# A nanobody interface with gamma-glutamyl cyclotransferase

The target was gamma-glutamyl cyclotransferase from Comamonadaceae.

Target sequence: MTAPSDLHVFVYGTLRRGEANDINRLRPAPRYLGQARICGVLYDLGPYPGLVLGGTDPVLGEVYAIVPELERQLDAIEAVAPVPSGEYARRHVELVLDGRPLRCLVYEIDPLRVRGRPRINAGDWLQRR

Starting nanobody, numbered sequentially: QVQLVESGGGLVQAGGSLRLSCAASGRTFRRYAMGWFRQAPGKEREFVAAIDWNGGDTYYADSVKGRFTISRDNAKNTVYLQMNSLKPEDTAVYYCAAHFGLFVESVGAEGFEYWGQGTQVTVSS

Backbone model:
Amino acid sequence: MTAPSDLHVFVYGTLRRGEANDINRLRPAPRYLGQARICGVLYDLGPYPGLVLGGTDPVLGEVYAIVPELERQLDAIEAVAPVPSGEYARRHVELVLDGRPLRCLVYEIDPLRVRGRPRINAGDWLQRR
Amino acid sequence: QVQLVESGGGLVQAGGSLRLSCAASGRTFRRYAMGWFRQAPGKEREFVAAIDWNGGDTYYADSVKGRFTISRDNAKNTVYLQMNSLKPEDTAVYYCAAHFGLFVESVGAEGFEYWGQGTQVTVSS
Repeated sequence: MTAPSDLHVFVYGTLRRGEANDINRLRPAPRYLGQARICGVLYDLGPYPGLVLGGTDPVLGEVYAIVPELERQLDAIEAVAPVPSGEYARRHVELVLDGRPLRCLVYEIDPLRVRGRPRINAGDWLQRR
Repeated sequence: QVQLVESGGGLVQAGGSLRLSCAASGRTFRRYAMGWFRQAPGKEREFVAAIDWNGGDTYYADSVKGRFTISRDNAKNTVYLQMNSLKPEDTAVYYCAAHFGLFVESVGAEGFEYWGQGTQVTVSS
């Protein structure tokens, strides 16, 4: 029962439940799978965060199953398509959720965009100072 | 952040039509819900119309429903207000407004963080 194909996205900022751009308010609706942590550094850009992948520090996010139409909307929201802004790029990460490995889409910020910006040391947009 | 510039205002006879445009500059226009407000002399600024990030939901003041249509073109970073069947009561300075978020959360002015300078619309009888 997976027509259309199941894609997975990891959201860490304003797309999170209850945040300004809550993914659950988009249509077709995503299916929430749970919370997970990935390795990266979360930066505070004011109205939204940026994630730079890598390292050993955890970043908390939410994992959703989405259909291709919602993926296209997320690409547009993050300005990676149809005309890339250069601020965010599509990446995939491997994570484990409920004992199961998942490959998830994540939008990584250009590291140059976060030069001089404060880190969110808790790794959690909801716990930003 | 976003900068907003309105155009398309002018003088029109009652029953006529005008189309206002609001050009937005900035890298993240798609992340903004947009609105139009108006202010007549001696009156408070009032809500006219608003639109979510992709045009899925639109909102109108009762006084303009059926006559005005808000739309947006995200490829051109522009929001429009088509005003038909204009009345002298529609005479006002019209302001484009933006809320940093995908969805319209409030139709009050307090729900929008960024504003244009306005364009005058005058409807003569």

All structures and outcomes here were computational predictions, not laboratory measurements.

## The CDR1 and CDR3 contacts

The mutant T28Q/L102M/F103W left predicted binding essentially unchanged. In CDR1, Q28 reached target Y48 and hydrogen-bonded to E87, whereas threonine had made no lasting contact. In CDR3, methionine and tryptophan reproduced their predecessors' packing around target N21. Binder R31 lost its hydrogen bond to the target I77 backbone, possibly offsetting any gain. The starting design remained the current lead.

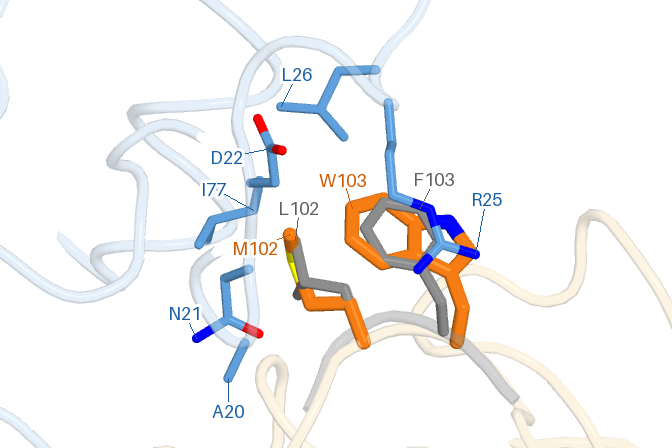
F103W and L102M near target N21, R25, L26 and I77, with old side chains gray, new ones orange and target residues blue. Here and below, any dashes link polar atoms that lie close in one sampled model; the description keeps to bonds found in a majority of the models.

R31S/F100V/F103Y was predicted to be severely damaging, and no reliable bound arrangement emerged. Serine could not replace the salt bridges from R31 to target E78 and E87, and valine removed the ring that had lain against target P47 and Y48. Neither loss could be separated from the hydroxyl added at 103.

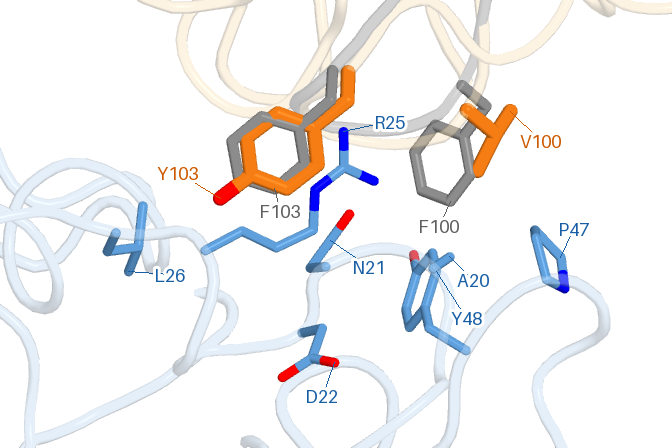
F103Y and F100V near target N21, R25, L26, P47 and Y48.

T28Q/R31K was predicted to be tolerated, without displacing the current lead. Lysine kept the salt bridge to target E78 but not to E87, while Q28 hydrogen-bonded to target E87 and Y88. The nanobody shifted, and its CDR2 residue W53 left target L26 and Q73.

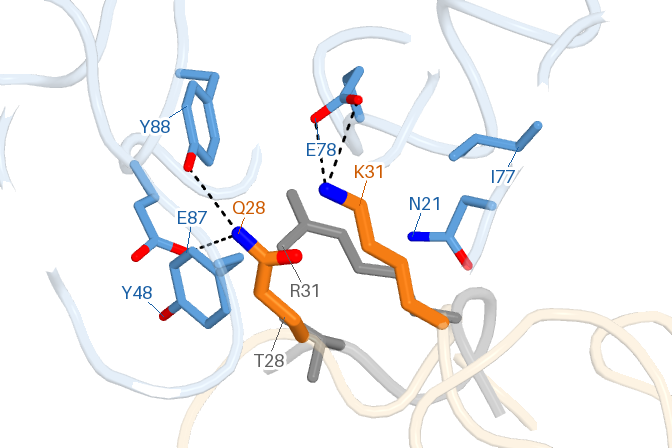
R31K and T28Q near target Y48, I77, E78, E87 and Y88.

## The CDR3 flank and target R25

R30I/F100R/E105W reduced predicted binding. Isoleucine only grazed target A76, where arginine had packed, and R100 abandoned target P47 and Y48. W105 exchanged a salt bridge with target R25 for packing against it and A20, which apparently did not compensate.

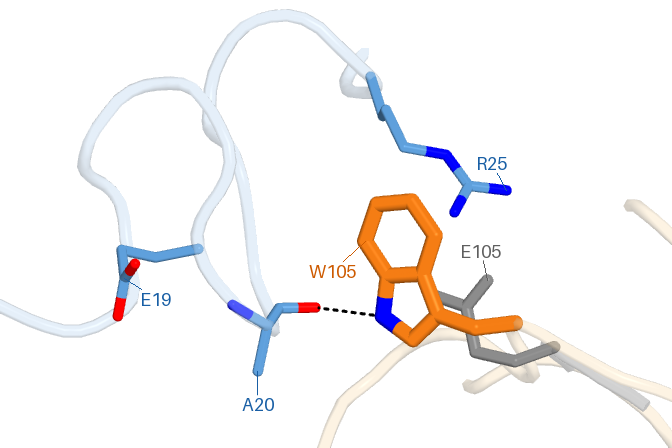
E105W near target A20 and R25.

With T28Q/E105D, predicted binding was about the same, and the current lead was retained. The shorter aspartate still paired with target R25, and Q28 again engaged target Y48 and E87. Meanwhile, binder F103 lost contact with target N21.

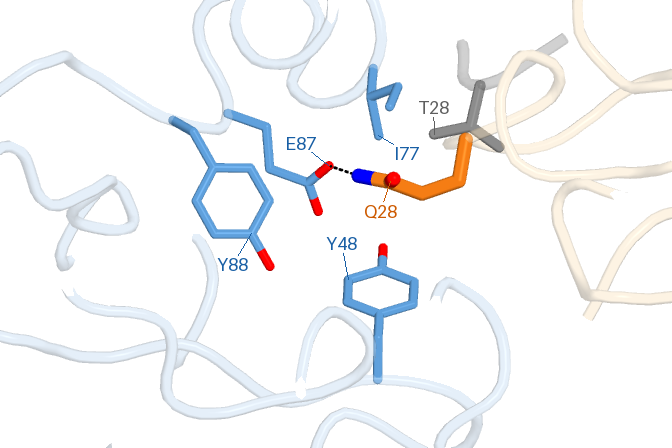
T28Q near target Y48, E87 and Y88.

The predicted effect of V104L/E105K was strongly negative, leaving no credible model of the complex. V104 had only brushed target R25, but E105 had formed a salt bridge with it. Charge repulsion from lysine was a plausible cause, although the larger leucine may have contributed.

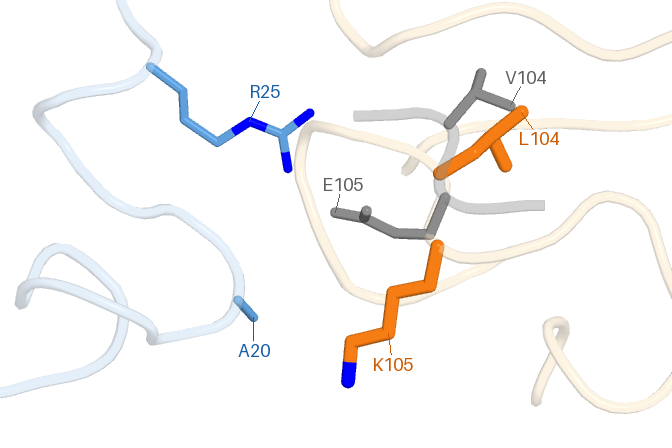
E105K and V104L near target A20 and R25.

## The loops around target N21 and E87

R31K/L102M/F103W was predicted to bind more tightly and became the current lead. K31 gave up target E87 but held E78 and packed against N21 and I77. M102 added target L26 to leucine's contacts, W103 preserved those of phenylalanine, and binder F100 now also reached target T14 and A20. Each mutation had appeared in a neutral mutant, suggesting that the combination mattered.

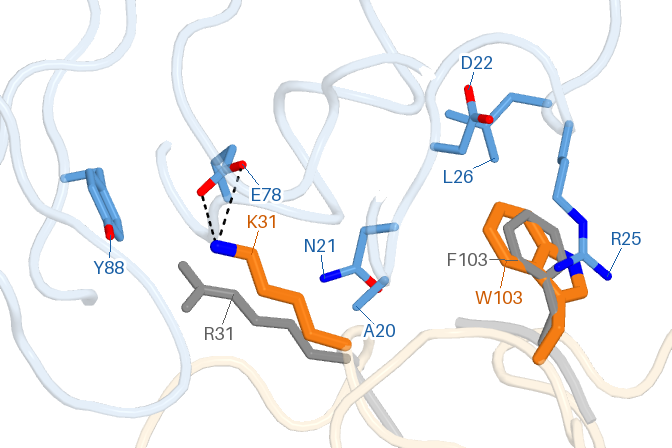
F103W and R31K near target N21, R25, L26 and E78.

R27E/F100S sharply reduced predicted binding, and the complex could not be modelled with confidence. Glutamate removed a positive charge near target R113 but introduced a negative one where arginine had touched target E87. Serine was probably too small to span the target patch of T14, A20, P47 and Y48 that F100 had covered.

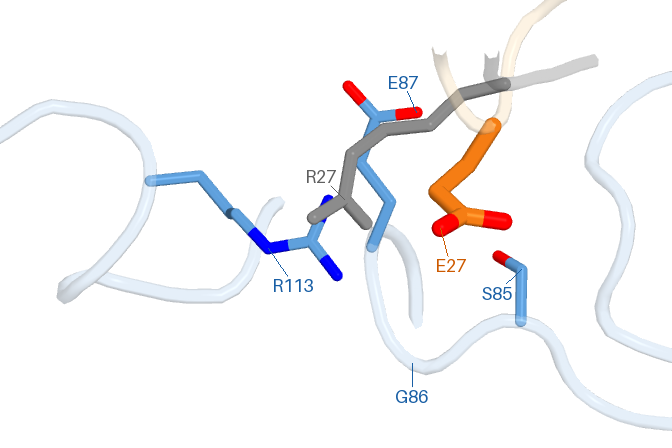
R27E near target E87 and R113.

G101N/M102L was predicted to bind more weakly. Where glycine had scarcely met the target, asparagine packed against A20 and hydrogen-bonded to N21. However, L102 lost target L26, the nanobody moved, and K31 separated from target N21, I77 and E78. The new hydrogen bond may have come at the expense of the surrounding fit.

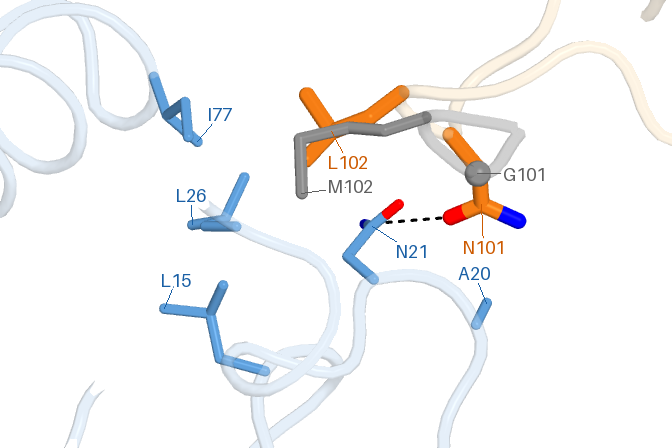
M102L and G101N near target A20, N21, L26 and I77.

## The target's A76–E78 helix and R25–L26 patch

R30L/G111S improved predicted binding, and both mutations were carried forward. In CDR1, leucine lay against target A76 and I77, as arginine had in the preceding lead. Position 111 in CDR3 had no persistent target contact before or after. A nonpolar side chain may have suited this nonpolar stretch of helix, but the contacts did not explain the gain.

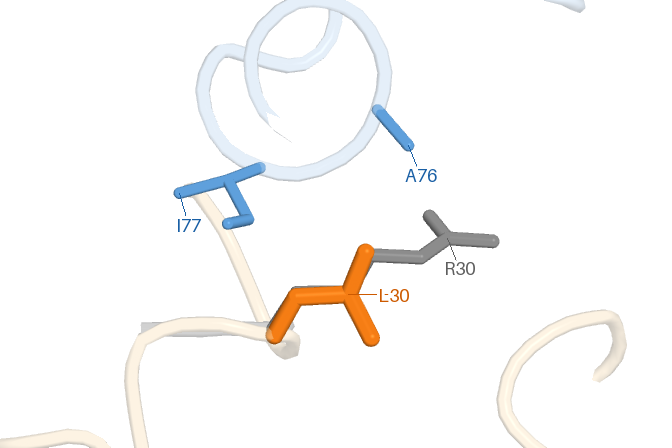
R30L near target A76 and I77.

K31M/W103D was predicted to be highly damaging. Methionine still touched target I77 but lost N21 and the salt bridge to E78. Aspartate paired with target R25, yet surrendered tryptophan's packing across N21, R25 and L26, and the nanobody shifted. The new ion pair seemed a poor exchange for these losses.

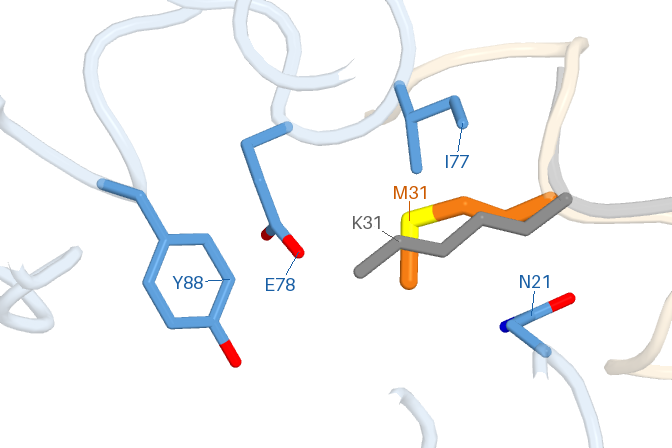
K31M near target N21, I77 and E78.

Predicted binding fell steeply with R27K/W103Q. Lysine stayed near the positive target R113 without keeping the salt bridge that R27 had formed with target E87 in this lead. Glutamine hydrogen-bonded to target R25 but left N21 and L26, while binder E105 lost its own pairing with R25.

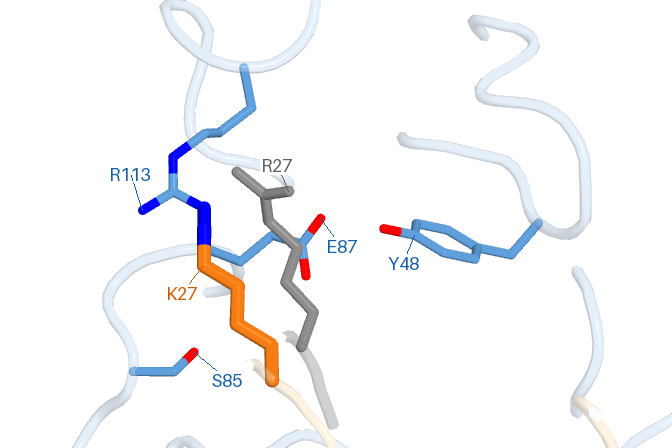
R27K near target E87 and R113.

The double reversion M102L/W103F had a negative predicted effect. Phenylalanine touched the same target residues as tryptophan, but leucine no longer reached target L26. Binder F100 also withdrew from target T14 and A20, and binder L30 from target I77. In this background, the methionine and tryptophan pair appeared to support neighbouring contacts.

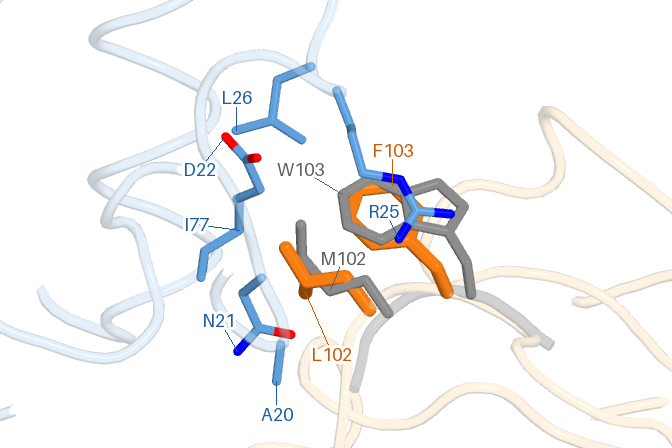
W103F and M102L near target N21, R25, L26 and I77.

K31V/W103Q was predicted to bind far more weakly. The short, uncharged valine retained target N21 but lost I77 and E78. Q103 again contacted only target R25, and binder E105 again lost its salt bridge, suggesting that glutamine competed for that arginine.

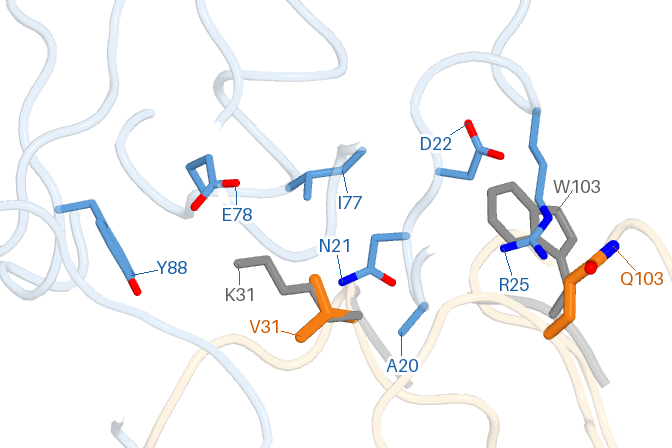
W103Q and K31V near target N21, R25, I77 and E78.

K31R/W103F greatly reduced predicted binding. Arginine recovered its hydrogen bond to the target I77 backbone and bridged both E78 and E87. Phenylalanine, however, now packed only against target R25, and binder F100 lost target A20. Both restored residues had worked in the starting design, so their fit evidently depended on the rest of the loops.

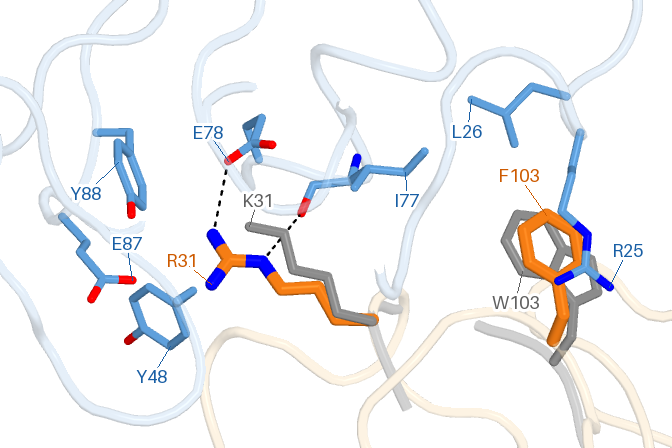
K31R and W103F near target R25, I77, E78 and E87.

## CDR1 beside target Y48, E87 and R113

On the current lead, T28Q/E105D was predicted to be advantageous, and it was adopted. Threonine had only skimmed target I77 and E87, whereas the longer glutamine packed against Y48 and hydrogen-bonded to E87. D105 maintained the salt bridge to target R25. This pair had been neutral in the starting design, where other contacts were lost; here they persisted, which may explain the difference.

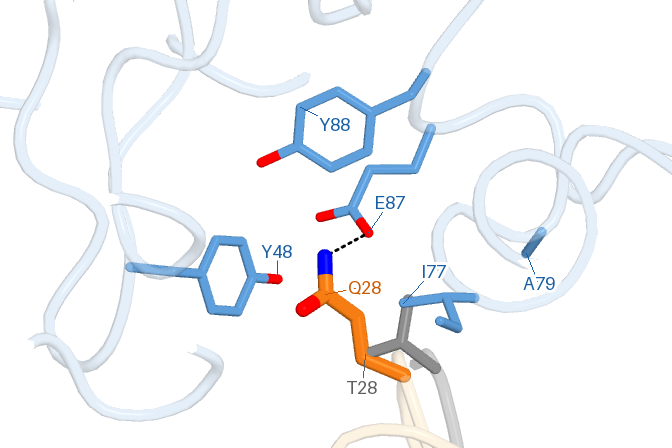
T28Q near target Y48, I77 and E87.

The predicted effect of R27V/L30R was markedly negative. Valine lost the packing of R27 against target R113, and R30 replaced leucine's contacts with target A76 and I77 by a hydrogen bond to the A76 backbone. Binder Q1 also detached from target L45 and P47, and K31 from target N21. Removing the like-charge pairing at 27 did not appear to make up for this.

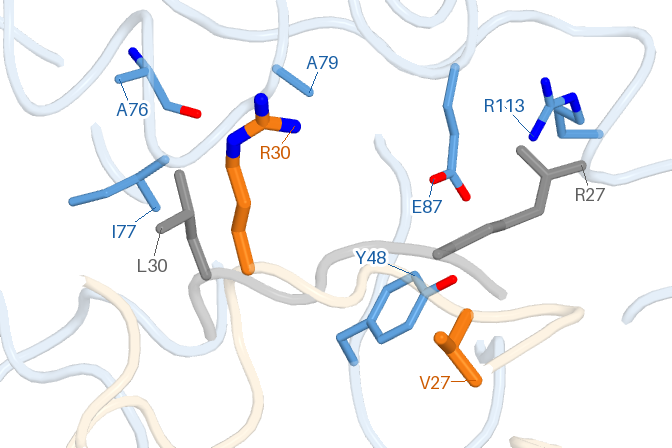
R27V and L30R near target A76, I77 and R113.

## The interface as a whole

The best design carried T28Q/R30L/R31K/L102M/F103W/E105D/G111S. Its interface was modelled with confidence, and it was predicted to bind far more tightly than the starting nanobody.

Final sequence: QVQLVESGGGLVQAGGSLRLSCAASGRQFLKYAMGWFRQAPGKEREFVAAIDWNGGDTYYADSVKGRFTISRDNAKNTVYLQMNSLKPEDTAVYYCAAHFGMWVDSVGAESFEYWGQGTQVTVSS

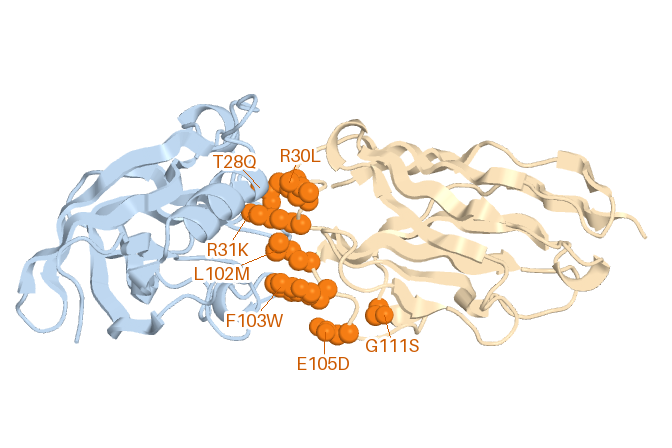
The final complex, with the target pale blue, the binder pale orange and side chains differing from the start as orange spheres.

Because mutations were always combined, individual preferences remained inferences. In CDR3, the predictions favored phenylalanine at 100 across target T14, A20, P47 and Y48, and glycine at 101. They favored methionine at 102 against target N21 and I77, keeping its backbone hydrogen bond to N21, and tryptophan at 103 over target N21, R25 and L26. An acidic residue at 105 complemented target R25.

In CDR1, they favored arginine at 27 despite nearby target R113, glutamine at 28 for target Y48 and E87, leucine at 30 on target A76 and I77, and lysine at 31 opposite target E78. Binder W53 and Q1, never mutated, completed the interface at target L26 and I77 and at L45 and P47, respectively.

The predictions argued against small or charged replacements at 100, polar replacements for the ring at 103, and loss of the positive charge at 31 or the negative charge at 105. They also cautioned against trading broad packing for an isolated hydrogen bond or salt bridge.